Researcher: The target is a DUF4019 domain-containing protein from Novosphingobium: MLAGCGVKESIEDASAQVDQFHAALDAGDWQAVWKRADPELRKATRREQFGRLLKAVHRKLGNVQSSRQVGWNANATTGGSFVTLTMQTTFEKGVGTEQFVYRKGDGGKLMLVGYDIQSQDMMLN

The starting design is a 70-residue minibinder: GLPPPPYAFRDSDDPRAVFREMERKYAASGRYRVTLEPSRDRDRREYEINIYRRDPAGRLTPWAGFVVPA

This is the structural model for those sequences.
Amino acid sequence: MLAGCGVKESIEDASAQVDQFHAALDAGDWQAVWKRADPELRKATRREQFGRLLKAVHRKLGNVQSSRQVGWNANATTGGSFVTLTMQTTFEKGVGTEQFVYRKGDGGKLMLVGYDIQSQDMMLN
Amino acid sequence: GLPPPPYAFRDSDDPRAVFREMERKYAASGRYRVTLEPSRDRDRREYEINIYRRDPAGRLTPWAGFVVPA
């Protein structure tokens, strides 16, 4: 079964954005993530809350060791084109399932609109 | 409404039961096609469920996908 060129390319672009997110997370640079995010993320989330979340992820779980894509969705709506990746991520101190939502902006650049993580290890550490 | 985003299912899920549920959810309208295939990564013993959406021209394009542990 062949994937459409546009969808496959968007998934690959989103995967590259996840790699950049993880690098920033490991560097403690949540401000860079916030600054580069889609305005929709900033409307939906307070800056302080976002920073506290990413700092907690890094503190409680440590650096990312590996990440595997376990799901994806590509959806075009009148409100925009969205790509969602679900990642199973191994950190130094535990594991988590992350969900990233990206919106395609002008020029086709994917920008973060949502981030969630589910991790029992994060709750225990 | 928009269907929920796909994600990995729990280890206890039966891939064929998950596949039948996805068919009931999406394929009934004739707008979606759902497939179930073993994962190419044999070490993980997983199945892949892929969901294709039919565009107005009738062409199926990839829309969602996720893995289900065996």

How does it sit?

Modeller: Its third strand pairs with a target strand, with backbone hydrogen bonds from binder W63, G65 and V67 to target A74, W72 and V70. Binder P62 rests against target G4 and W72, Y7 against target T86, and E46 forms a salt bridge with target R68. No binder here has been made or assayed, so all structures and outcomes are predictions.

Researcher: What comes of L to T at position 2 with Y to T at position 7, both in the binder's opening loop?

Modeller: This variant scores level with the start, our reference. L2 only grazes target N75, and Y7 lies against target T86. Neither threonine keeps a steady contact, though binder T61 now meets target A3.

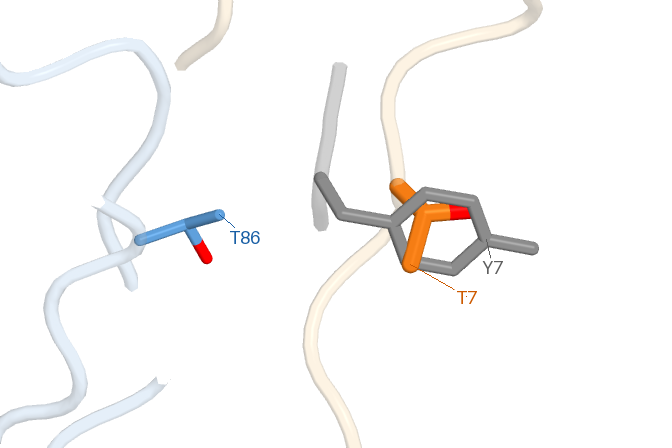
Y to T at position 7 near target T86, with the old side chain gray, the new one orange and target residues blue. The close-ups each come from a single predicted structure, whose polar contacts are dashed; the description keeps to bonds found in a majority of the models.

Researcher: And T to E at position 61, in the third strand?

Modeller: It scores above the reference and replaces it. Neither side chain touches the target steadily. Binder Y7 gains packing on target V70 while W63 loses a backbone hydrogen bond to target N73, which leaves the cause unclear.

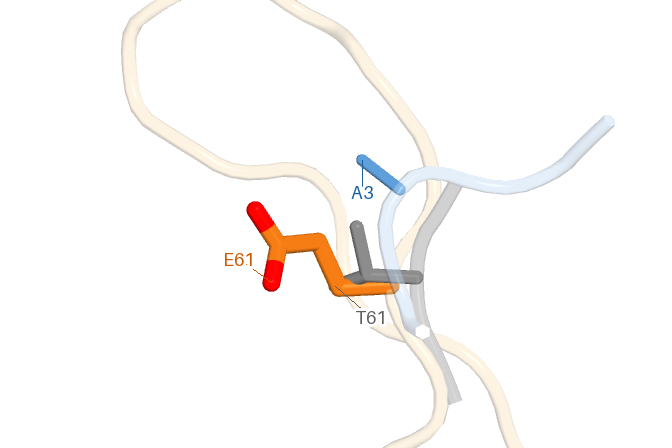
T to E at position 61, beside target A3.

Researcher: How about Y to R at position 7 with E to V at position 46, in the second strand?

Modeller: That pair scores below the reference. The tyrosine ring covers target V70, T86 and T97, whereas arginine only brushes T86. Uncharged valine gives up the salt bridge to target R68, though binder D41 forms one as the pose shifts. Either loss could be responsible.

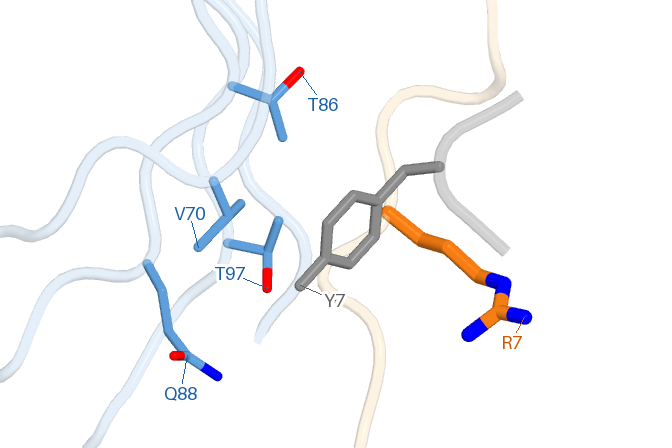
Y to R at position 7, with target V70, T86, Q88 and T97.

Researcher: What does V to A at position 67, in the third strand, do?

Modeller: The variant scores below the reference. Alanine keeps the backbone hydrogen bond to target V70 but loses valine's packing against it. A methyl group is probably too short for this hydrophobic contact.

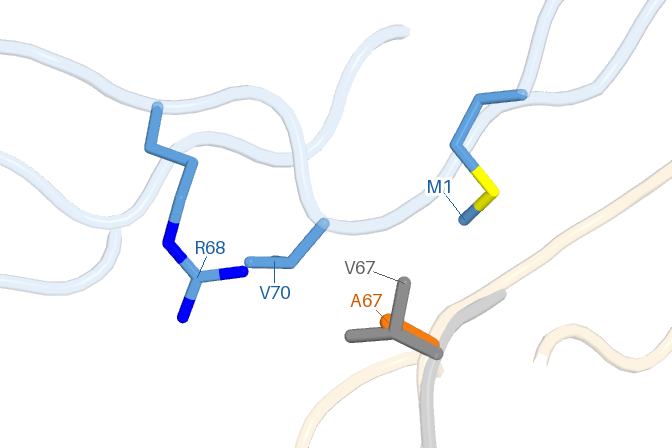
V to A at position 67, with target M1, R68 and V70.

Researcher: Then A to P at loop position 8 with V to L at position 67?

Modeller: Together they score above the reference, and both carry forward. Leucine keeps valine's hydrogen bond and packing with target V70, while position 8 has no steady contact either way. The pose shifts, with binder F9 settling on target V70 and Q88 as Y7 leaves V70 and T86, and binder R53 bonding to target N75. Neither change can take sole credit.

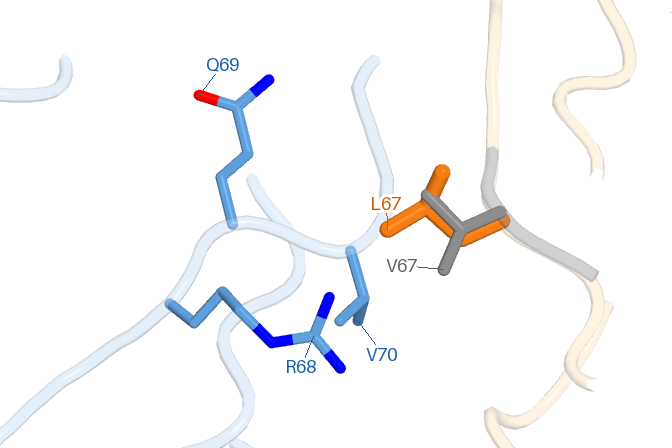
V to L at position 67, alongside target R68, Q69 and V70.

Researcher: What about D to S at loop position 14 with A to S at position 64, in the third strand?

Modeller: This scores above the reference and becomes the new one. Position 14 stays out of steady contact. Serine 64 packs on target N73 as alanine does, and adds a hydrogen bond to the target W72 backbone. That may help, but the pose also moves, returning binder Y7 to target V70 and T86 in place of F9.

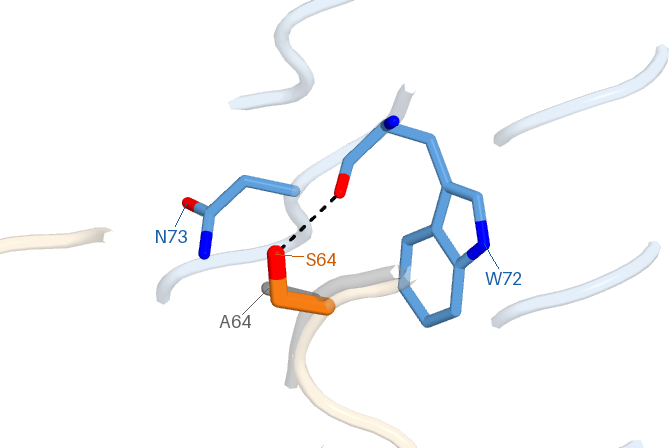
A to S at position 64, with target W72 and N73.

Researcher: And L to F at position 67?

Modeller: It scores far below the reference. Phenylalanine retains both the hydrogen bond and the packing with target V70, while binder W63 loses a hydrogen bond to target N75. The rigid ring may fit poorly, though the contacts hardly explain so large a drop.

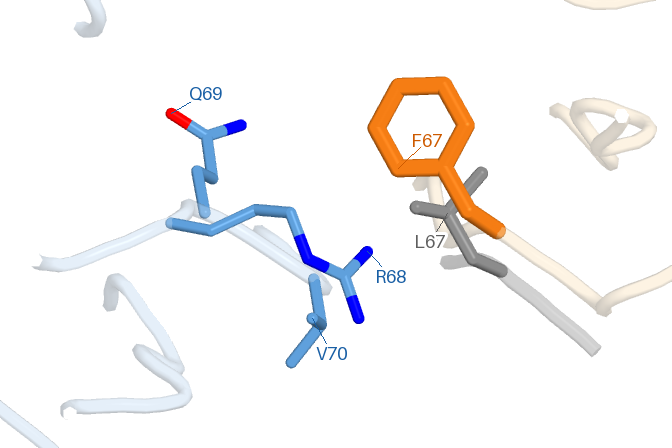
L to F at position 67, next to target R68, Q69 and V70.

Researcher: How do P to R at position 4 and R to E at position 44, both in loops, fare?

Modeller: They score below the reference. Proline's packing on target N73 gives way to a glancing touch on target Q99, and the pose shifts. Binder R44 packs against target R68 despite their like charges. Glutamate might seem a natural partner there, yet it makes no steady contact.

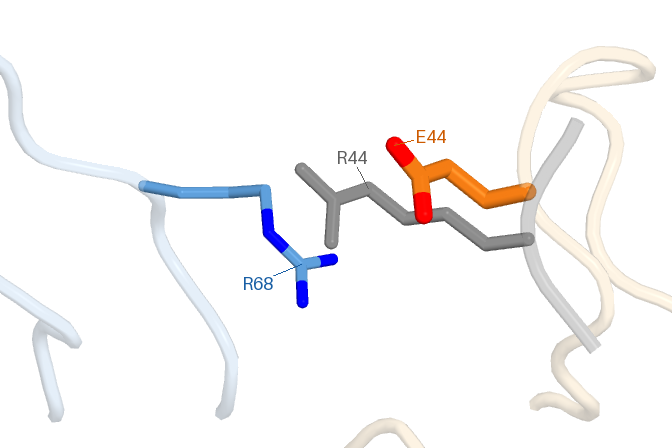
R to E at position 44, near target R68.

Researcher: What of L to I at position 36, in the first strand?

Modeller: The two designs score about the same, so the reference stays. Neither of these similar hydrophobic residues engages the target.

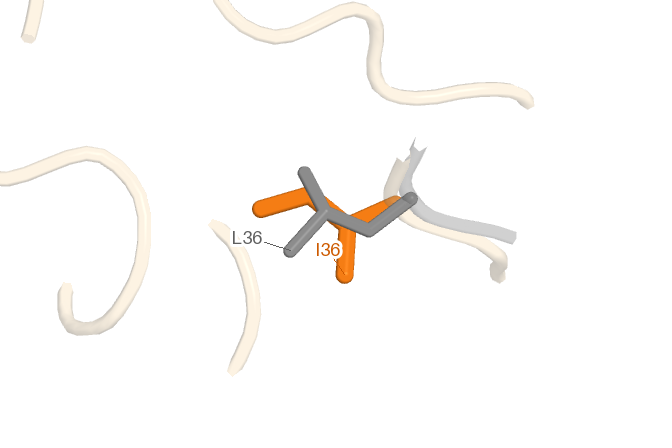
L to I at position 36, with no target residue close enough to draw.

Researcher: And P to V at position 62 with G to E at position 65, both in the third strand?

Modeller: The combination scores below the reference. Valine keeps proline's contact with target W72 but loses target G4. Glutamate preserves glycine's backbone pairing with W72 and adds packing and another hydrogen bond to it. Those extra contacts bring no net gain, perhaps because proline and glycine suit the local shape better.

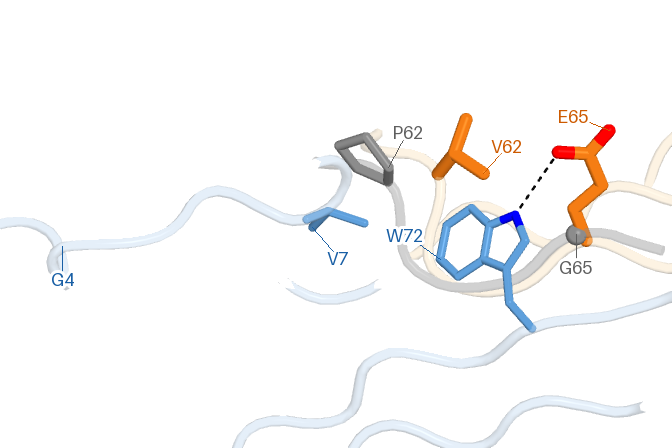
G to E at position 65 and P to V at position 62, with target G4, V7 and W72.

Researcher: What happens with F to G at position 9, in the opening loop?

Modeller: It scores on a par with the reference and is not kept. Neither residue holds a steady target contact. Binder Y7 gains a hydrogen bond to target Q88, without evident benefit.

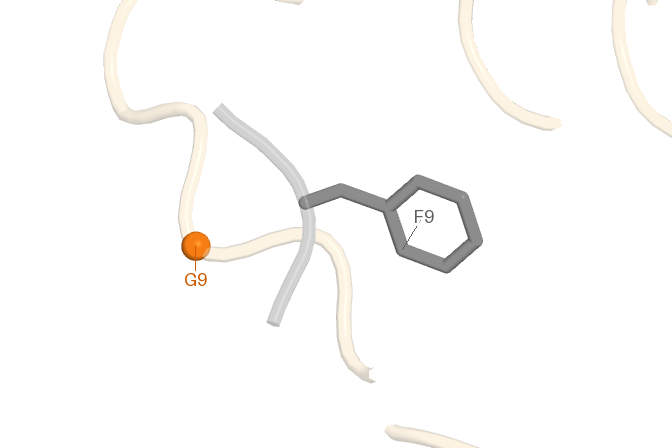
F to G at position 9, with no target residue within drawing range.

Researcher: How about W to I at position 63 with S to Y at position 64?

Modeller: That variant scores far below the reference. Isoleucine keeps the backbone bonds to target N73 and A74 but loses tryptophan's bond to target N75. Tyrosine still packs on N73 but lacks serine's bond to target W72. The pose shifts, and binder P4, R53 and P62 each lose a contact. Crowding at 64 is one possible cause.

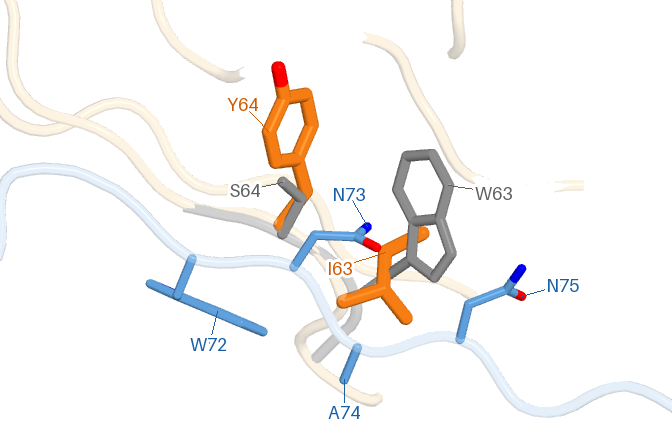
W to I at position 63 and S to Y at position 64, facing target W72, N73, A74 and N75.

Researcher: And Y to L at position 7 with S to V at position 64?

Modeller: These score even with the reference, which stands. Leucine covers target V70 and T86 as tyrosine does. Valine packs on target N73 without serine's hydrogen bond to target W72, suggesting that compact size matters more at 64 than that bond.

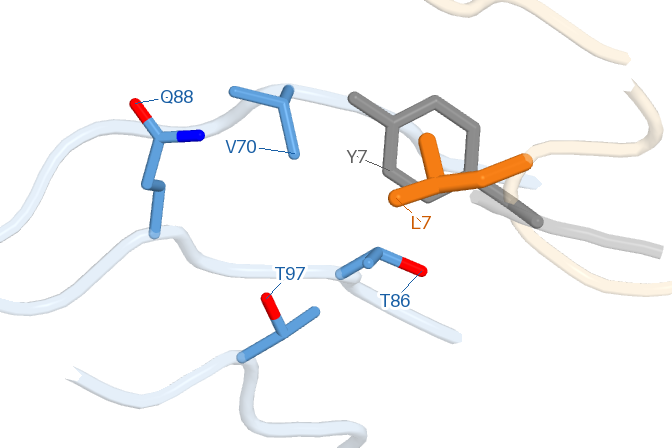
Y to L at position 7, with target V70, T86, Q88 and T97.

Researcher: What follows from E to S at position 46 with P to F at position 62?

Modeller: The result scores far below the reference, and no reliable bound arrangement emerges. The changes remove the salt bridge partner of target R68 and put a large ring where proline fits against target G4 and W72. Either could do the damage.

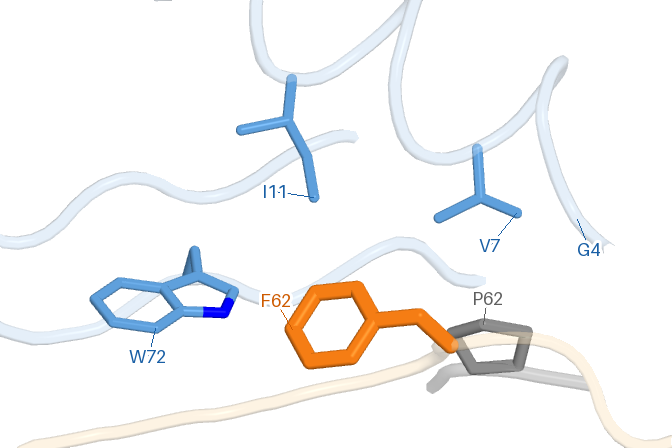
P to F at position 62, with target G4, V7, I11 and W72.

Researcher: Then R to E at position 44 with R to A at position 53, in the second strand?

Modeller: This pair scores below the reference. Glutamate only skims target R68, where arginine packs, and alanine cannot make R53's hydrogen bond to target N75. Binder P62 also leaves target G4. Charge reversal at 44 has come only alongside other changes, so its own effect is uncertain.

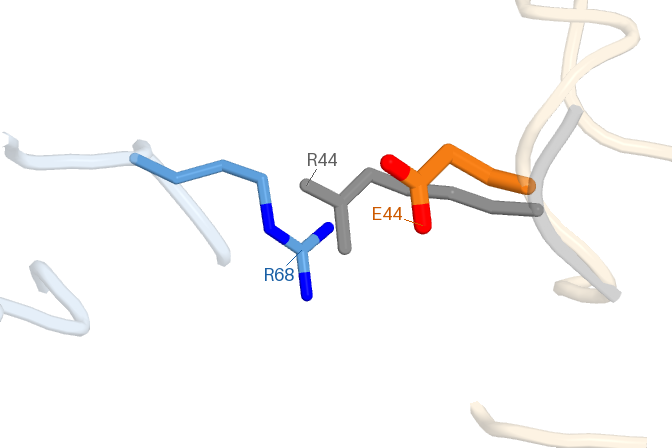
R to E at position 44, beside target R68.

Researcher: And S to Q at position 64?

Modeller: Glutamine scores far below serine. It hydrogen-bonds to target N73 but loses the packing there and the bond to target W72. The pose shifts, and binder P4, Y7 and W63 each lose a contact. The longer side chain probably lacks room.

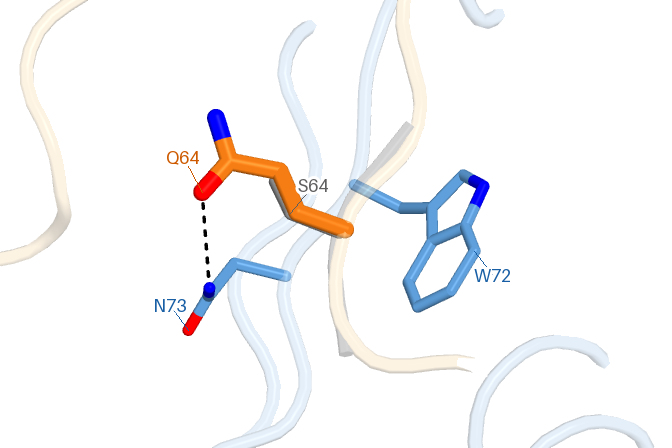
S to Q at position 64, with target W72 and N73.

Researcher: What about P to M at position 4 with E to K at position 61?

Modeller: The variant scores much like the reference, which remains. In the reference, binder P4 packs on target N73 and E61 on target A3. The pose shifts and neither replacement makes a steady contact, so these contacts appear dispensable.

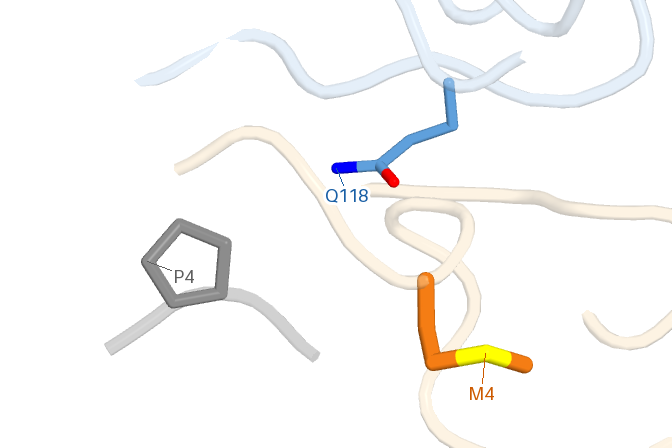
P to M at position 4 near target Q118, with the old binder laid onto the new pose.

Researcher: And F to G at position 9 with A to Q at position 70, the binder's C-terminus?

Modeller: This scores above the reference, and both changes are kept. Neither position contacts the target steadily, before or after. Binder Y7 gains a hydrogen bond to target Q88 and P4 packs on target N75, while R53 and W63 each lose a hydrogen bond. Glycine alone scores level, which points to glutamine or the combination, for reasons the contacts leave open.

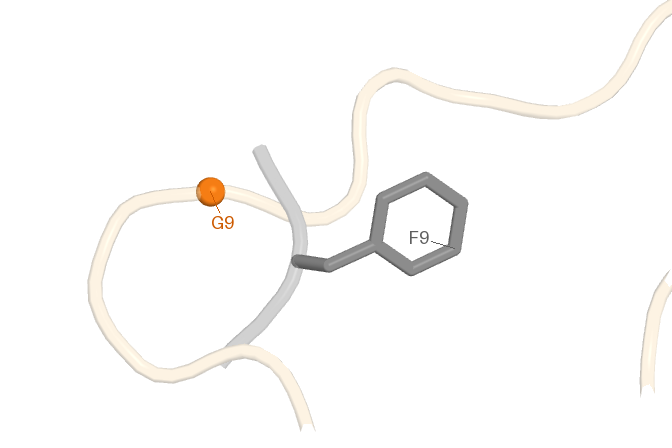
F to G at position 9, with no target residue near enough to show.

Researcher: Which design is best overall?

Modeller: That last variant, which scores far above the start and has a confidently predicted interface. It carries P8, G9, S14, E61, S64, L67 and Q70: GLPPPPYPGRDSDSPRAVFREMERKYAASGRYRVTLEPSRDRDRREYEINIYRRDPAGRLEPWSGFLVPQ

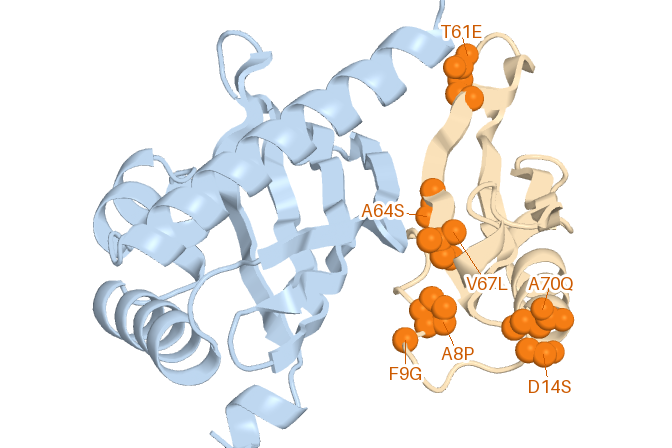
The final complex, with the target pale blue, the binder pale orange and side chains that differ from the start as orange spheres.

Researcher: So what does this target want from a binder?

Modeller: The predictions favor a strand pairing with target V70, W72 and A74 through binder positions 67, 65 and 63. Position 67 suits a medium aliphatic side chain such as leucine, rather than alanine or phenylalanine. Position 64 suits a compact residue such as serine, with glutamine and probably tyrosine best avoided.

On evidence from paired changes, they also favor keeping binder P62, W63 and G65, with E46 and R44 facing target R68. Tyrosine or leucine at binder position 7 can cover target V70 and T86, where arginine appears less suitable. Above all, they argue against added bulk along the paired strand, even when it keeps or adds contacts.